# Editing a nanobody against an EthD domain-containing protein

The target is an EthD domain-containing protein from Burkholderiales.

Target sequence: MFKIIYCIRKKAGLTREQFLSHWLGVHGPIVVENQAVLRIARYVQTAPLEHDFSARVERRGVLDPAYDGVAELYWADETDFRHAFADGEALRIQKILADDERNFVDHAGSARWISREIVAVPCAPTR

Starting nanobody, numbered sequentially along the chain: QVQLVESGGGLVQPGRSLRLSCAASGYIFKFFALAWYRQAPGKQRELVASILANGYTKYADSVKGRFTISRDNGKNTVYLQMNSLKPEDTAVYYCNVYGTDYWGQGTQVTVSS

Predicted starting complex, target first:
């Protein structure tokens, strides 16, 4: 599978609640509604939890500010990936998504890249 | 884990009103877009209304002007106010976290004389 990882820092001046409300509740729906045009096979939004173990887990990392979320976008193959970045309608949707990001993303503080997964420990089968 | 429980369905006469409620349990209700779907016997499930986290709403053409979706984040609840009910509104109504596979069990609405 082709994959984009998008590590997101929230736009300055937003609270965590404002960021999550827009990212999960406004931006995410746009991606879902246009999944077929973009040929996305899987879309995952991962947000940090408020957890009593957070400080313990975070002791290994010193990123200030930390990322506020991670998006993962998957395509079944390179053909579907290339379609998302070449097809006229797909490009129009990507512009809508990019413009919406101006409401909640600090682009200078965020990073995204093309990647692949190496599965070292597979998921157990669900019964 | 998000759980959704619908209530407020029932049997009503044409032209009357019902208000459906969907109580959510789980930790981030207020951040999600929420939706009501319905499924009549022998038909595919269809989107009735959606409400984004910022309050923006959308409606199926068949219910515009008659149905109103709203949310109360303090109560973790989404509502569907259904006015001027018609027999063709008869269906099981489902609450959904929009764009996800999180569904309630459904509540039956029957509109008949």
């Amino acid at each position: 599978m082709f994959k984009i990882i998008y590590c997101i820092r929230k736009k300055a001046g937003l609270t965590r609640e404002q960021f999550l409300s827009h990212w999960l509740g406004v931006h995410g729906p746009i991606v879902v509604e246009n999944q077929a045009v973009l040929r996305i096979a899987r879309y995952v939004q991962t947000a940090p939890l408020e957890h009593d173990f957070s400080a313990r887990v975070e002791r290994r990392g010193v990123l200030d500010p930390a990322y506020d979320g991670v998006a993962e976008l998957y395509w079944a193959d390179e053909t579907d990936f290339r379609h998302a970045f070449a097809d006229g309608e797909a490009l129009r949707i990507q512009k809508i998504l990019a413009d919406d990001e101006r409401n909640f993303v600090d682009h200078a503080g965020s990073a995204r890249w093309i990647s692949r997964e190496i599965v070292a420990v597979p998921c157990a089968p669900t019964r | 884990q998000v759980q959704l429980v619908e209530s407020g369905g029932g049997l009503v006469q044409p032209g009357r009103s019902l208000r459906l409620s969907c109580a959510a349990s789980g930790y981030i209700f207020k951040f999600f877009a929420l939706a009501w779907y319905r499924q009549a016997p022998g038909k595919q499930r269809e989107l009735v209304a959606s409400i984004l986290a910022n309050g923006y709403t959308k409606y199926a053409d068949s219910v515009k002007g008659r149905f109103t979706i709203s949310r109360d984040n303090g109560k973790n609840t989404v509502y569907l106010q259904m006015n001027s009910l018609k027999p063709e509104d008869t269906a099981v109504y489902y609450c959904n976290v929009y764009g996800t596979d999180y569904w309630g069990q459904g509540t039956q609405v029957t509109v008949s004389s």

All structures here, and all verdicts on whether an edit helps binding, are computed rather than measured.

## Trial 1

The binder's Y98, in CDR3, rests against target P29 and E33 and hydrogen-bonds to E33. Is Y98L good or bad for binding?

Prediction: Bad. The starting design remains the incumbent, the best so far. The variant has no reliable pose. Leucine lacks both the ring and the hydroxyl, and either may matter.

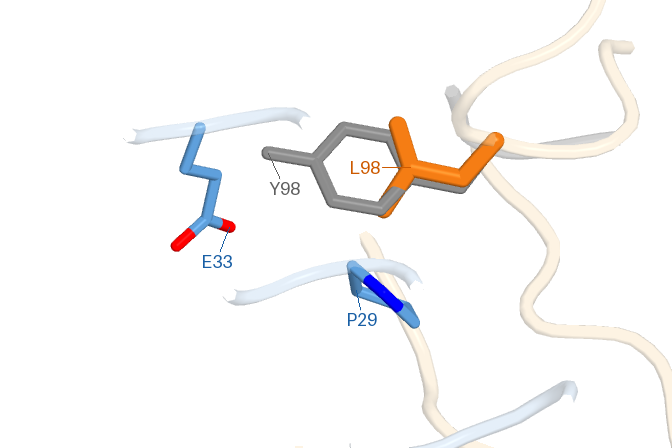
Y98L overlaid on the incumbent's pose near target P29 and E33, with the old side chain gray, the new one orange and target residues blue. In every panel, a dashed line is a polar contact in that particular model; the text follows the consensus of the predictions, so the two can differ.

## Trial 2

In CDR1, the binder's F31 lies against target E17, L20, S21 and L24, and its backbone hydrogen-bonds to that of G25. Would F31Y be expected to raise or lower binding?

Prediction: Lower it, most likely. The model cannot place this variant with confidence. An added hydroxyl may be unwelcome on a partly hydrophobic helix face.

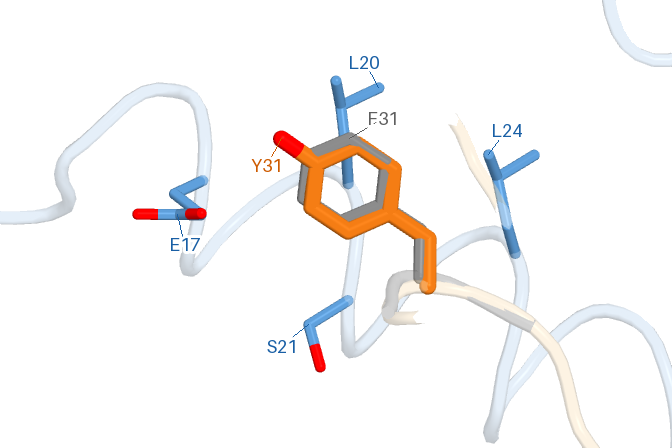
F31Y with target E17, L20, S21 and L24.

## Trial 3

In CDR2, the binder's L52 touches target V26 and P29, and its N54 touches V26. Does the pair L52Q and N54Q favour or disfavour binding?

Prediction: It disfavours binding. No dependable pose emerges. Long polar side chains may be poor partners for valine and proline, though neither edit can be blamed alone.

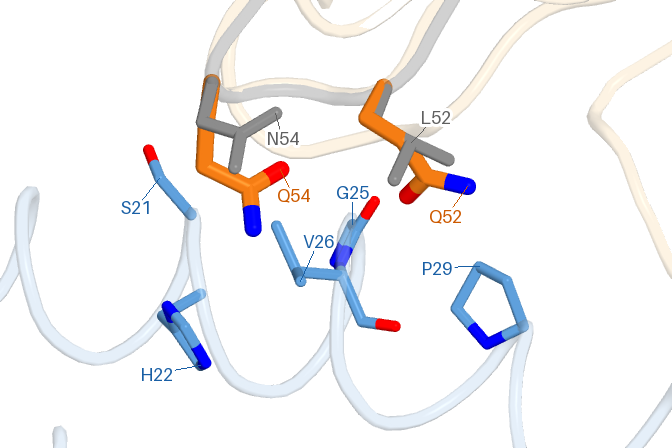
L52Q and N54Q overlaid on the incumbent's pose near target V26 and P29.

## Trial 4

The binder's L52 and Y98 both meet target P29, with L52 also reaching V26 and Y98 bonding to E33. Is the binder weaker or stronger with L52M and Y98T?

Prediction: Weaker. Its placement is uncertain. Losing the tyrosine could be enough, as in trial 1, so this says little about methionine.

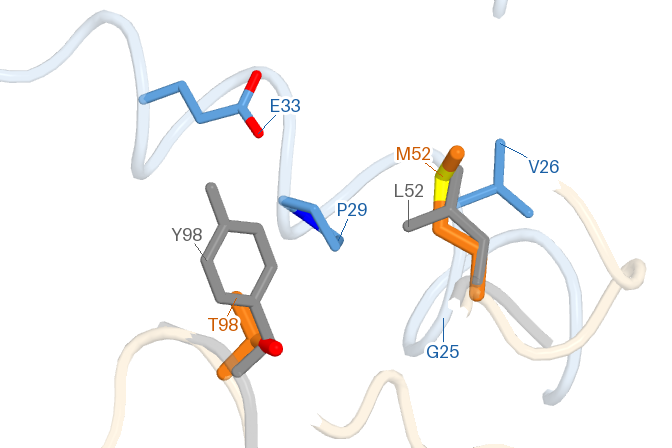
L52M and Y98T overlaid on the incumbent's pose near target V26, P29 and E33.

## Trial 5

The binder's A53 sits against target S21 and G25, with a backbone-to-backbone hydrogen bond to G25. Is A53Y good or bad for binding?

Prediction: Bad. No convincing complex results. Where two backbones come this close, there is probably no room for a ring.

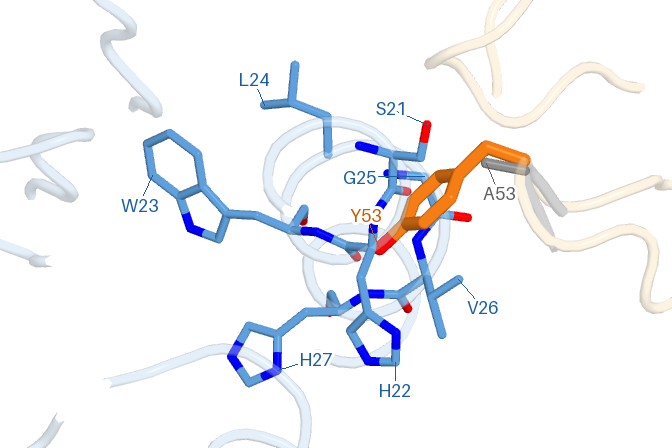
A53Y overlaid on the incumbent's pose near target S21 and G25.

## Trial 6

The binder's F32 leans on target L24. Should F32D raise or lower binding relative to the incumbent?

Prediction: Lower it, most likely. The pose becomes unreliable. Aspartate would replace a hydrophobic contact with a charge that leucine cannot satisfy.

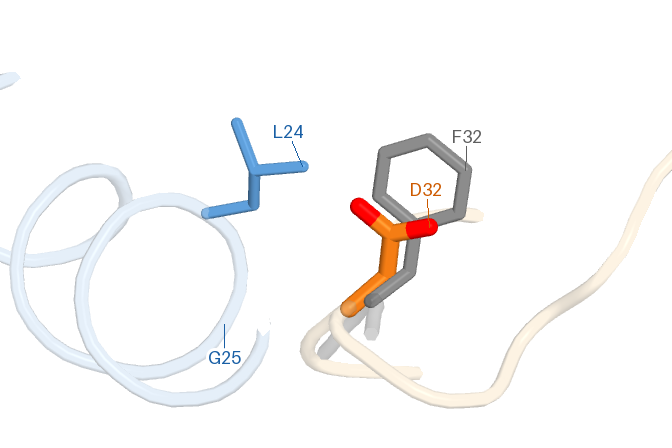
F32D overlaid on the incumbent's pose near target L24 and G25.

## Trial 7

The binder's A33 just grazes target G25 and P29, and its G99 grazes V32. Do A33E and G99Y together favour or disfavour binding?

Prediction: They disfavour it. The model settles on no clear arrangement. Both edits add bulk near the target helix, and one adds charge, so either could be responsible.

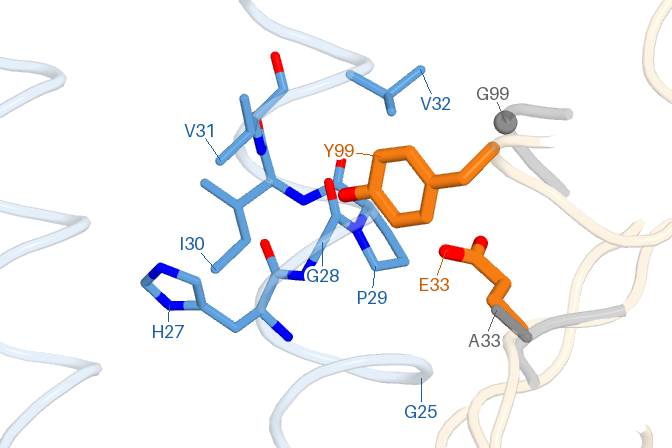
A33E and G99Y overlaid on the incumbent's pose near target G25, P29 and V32.

## Trial 8

The binder's I28, in CDR1, only brushes target L24. Does I28F make the binder weaker or stronger?

Prediction: Stronger, and this becomes the incumbent. F28 packs against L24 on the target's helix and A47 and L49 on a loop, while binder Y27 loses contact with L49. The ring probably fills a hydrophobic space that isoleucine could not span.

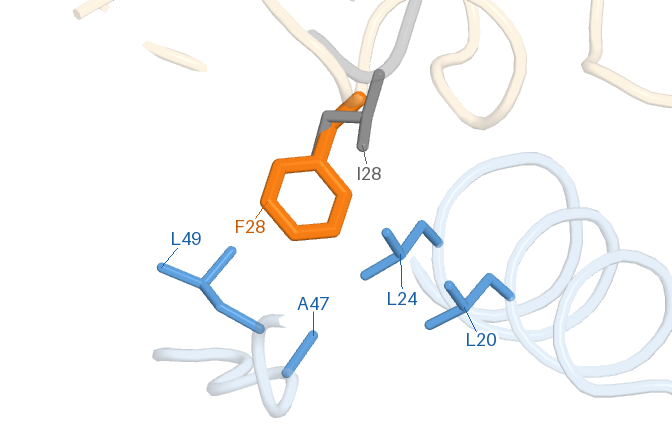
I28F with target L20, L24, A47 and L49.

## Trial 9

With F28 in place, the binder's F31 still covers target E17, L20, S21 and L24 and keeps its backbone bond to G25. Is F31Y good or bad here?

Prediction: Bad, by a wide margin. Again there is no trustworthy pose. The added packing nearby evidently does not offset the hydroxyl's cost.

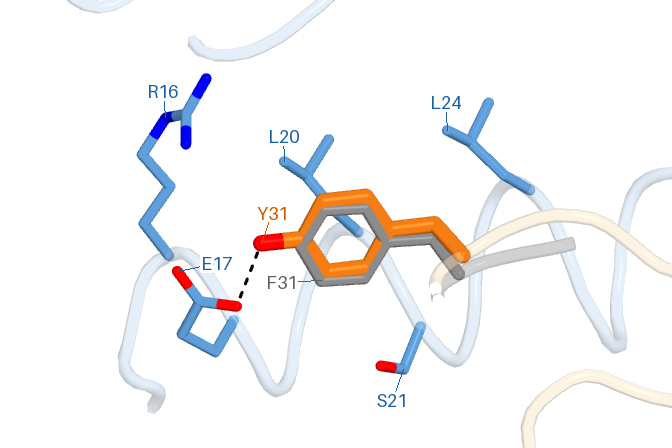
F31Y with target R16, E17, L20, S21 and L24.

## Trial 10

The binder's F31 and A53 both touch target S21 and bond to the backbone of G25. Would F31Y with A53G be expected to raise or lower binding?

Prediction: Lower it sharply. The binder cannot be placed reliably. Removing the alanine's methyl does not rescue the tyrosine, and glycine's own effect remains unknown.

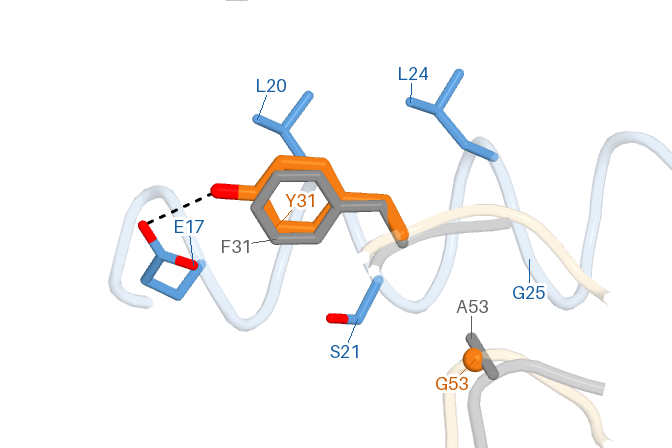
F31Y and A53G with target E17, L20, S21, L24 and G25.

## Trial 11

The binder's G99 makes only glancing contact with target V32. Does G99M favour or disfavour binding?

Prediction: It disfavours binding. M99 does pack against target V32 and E33, so the contacts do not explain the loss. A long side chain may disturb the shape of CDR3.

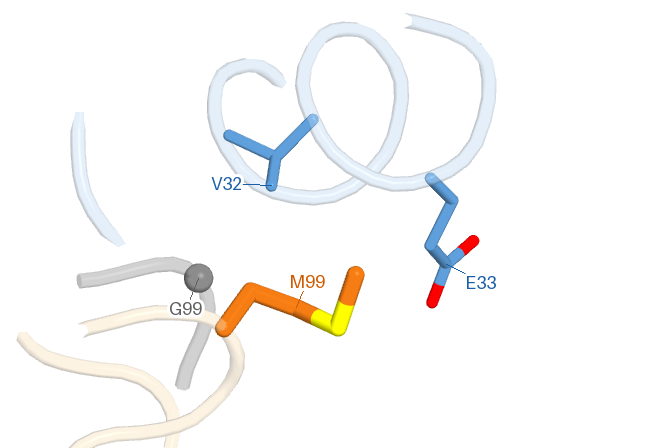
G99M with target V32 and E33.

## Trial 12

The binder's N54 lies against target V26. Is the binder weaker or stronger with N54T?

Prediction: Much weaker. The pose is in doubt. Asparagine adopts turn geometries that threonine and glutamine take less readily, so its role may be to shape CDR2.

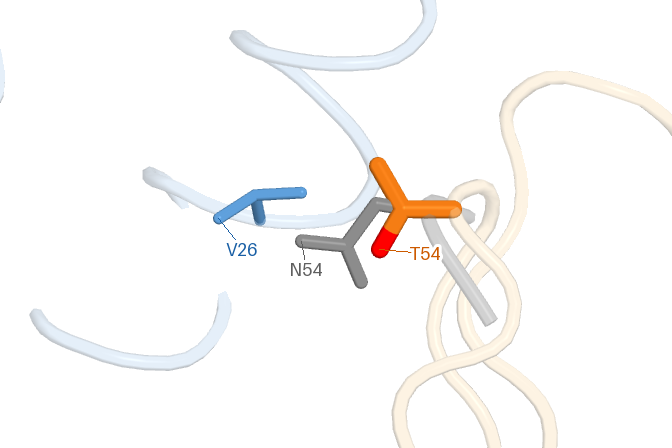
N54T overlaid on the incumbent's pose near target V26.

## Trial 13

In the incumbent, the binder's A33 packs against target G25. Is A33I good or bad for binding?

Prediction: Very bad. No secure pose is found. Glycine lets a partner approach the helix closely, and isoleucine, like glutamate earlier, may be too large to permit that.

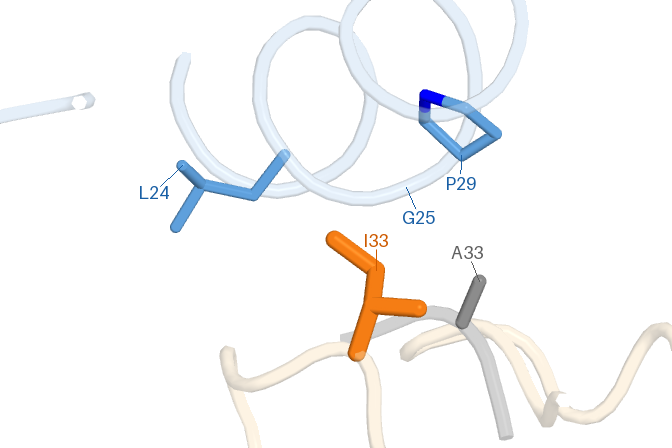
A33I with target L24, G25 and P29.

## Trial 14

The binder's T100, in CDR3, has no lasting contact with the target. Should T100Y raise or lower binding?

Prediction: Raise it, most likely, and the edit joins F28 in the incumbent. Y100 packs against target L24, G28, P29, V32 and Q45, and hydrogen-bonds to Q45 and the backbone of L24. Binder Y27 regains target L49, while binder F31 and A53 lose their backbone bonds to G25 and binder L52 leaves P29. A ring that both packs and bonds seems to outweigh those losses.

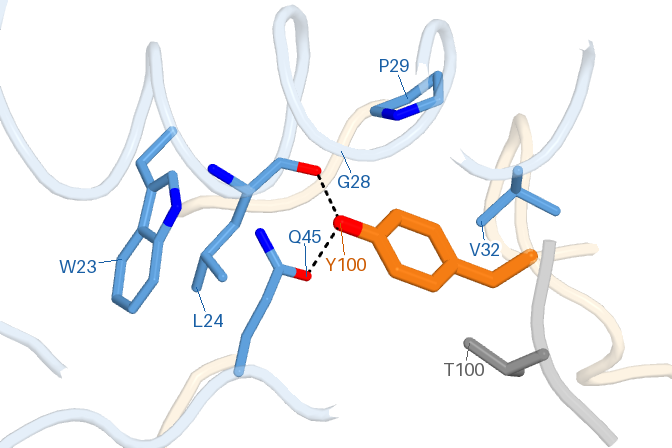
T100Y with target L24, G28, P29, V32 and Q45.

## Trial 15

The binder's F31 now touches target E17, L20, S21 and L24 without the backbone bond. Does F31Y favour or disfavour binding in this setting?

Prediction: It disfavours binding. Y31 keeps those contacts and adds a hydrogen bond to target E17, but binder A33 loses contact with G25. The new bond may not repay the cost of taking the hydroxyl out of water, or of shifting the loop.

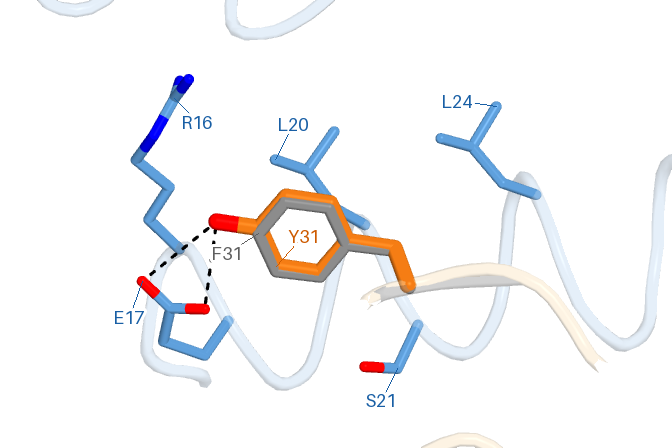
F31Y with target R16, E17, L20, S21 and L24.

## Trial 16

The binder's T57, in CDR2, makes no steady contact with the target, and its G99 skims target P29 and V32. Is the binder weaker or stronger with T57A and G99A?

Prediction: Stronger, and both edits are kept. A57 stays clear of the target, A99 packs against P29, and binder Y98 recovers a hydrogen bond to E33, missing from the incumbent. A methyl may steady CDR3 without methionine's bulk, but neither edit is tested alone.

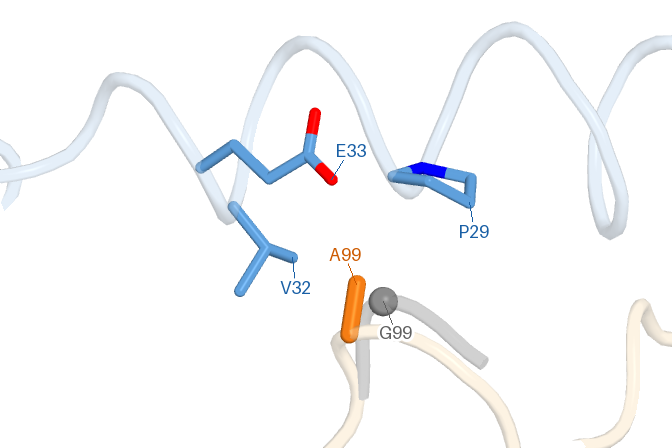
G99A with target P29, V32 and E33.

## The final design

The best design carries I28F, T57A, G99A and T100Y. It is predicted to bind far better than the start, with moderate confidence in the modelled interface.

Final sequence: QVQLVESGGGLVQPGRSLRLSCAASGYFFKFFALAWYRQAPGKQRELVASILANGYAKYADSVKGRFTISRDNGKNTVYLQMNSLKPEDTAVYYCNVYAYDYWGQGTQVTVSS

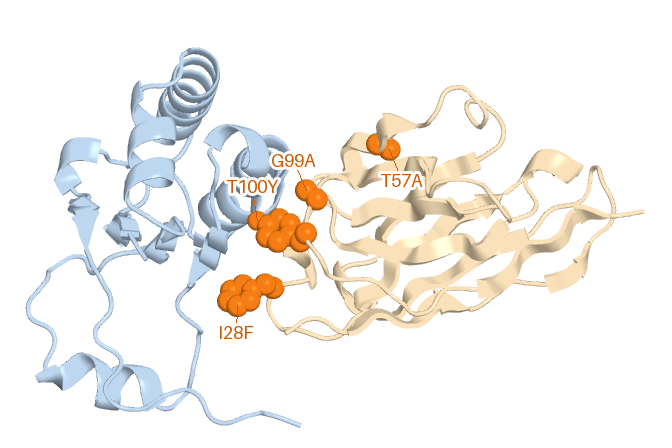
The final complex, with the target pale blue, the binder pale orange and side chains that differ from the start as orange spheres.

## What this target wants from a binder

The predictions favour aromatic side chains along the target's helical surface, with CDR1 and CDR3 carrying the interface. In CDR1, F28 bridges target L20 and L24 to A47 and L49, F31 covers E17, L20, S21 and L24, and F32 rests on L24. Binder K30 forms a salt bridge with target E17, and binder Y27 touches L49 and hydrogen-bonds to R16 and E50, though neither position is varied.

In CDR3, the predictions favour tyrosines that both pack and bond. Y98 meets target P29 and E33, while Y100 lies on G28 and P29 and bonds to Q45 and the L24 backbone. Small residues appear to suit binder position 33, against target G25, and position 99, against P29.

The predictions argue against tyrosine at binder position 31, aspartate at 32, bulk at 33, 53 or 99, and replacing Y98. They also favour leaving L52 and N54 alone, although CDR2 shows no steady contacts in the final model. An extra contact is not enough by itself: M99 and Y31 each gain some, and both are predicted to bind less well.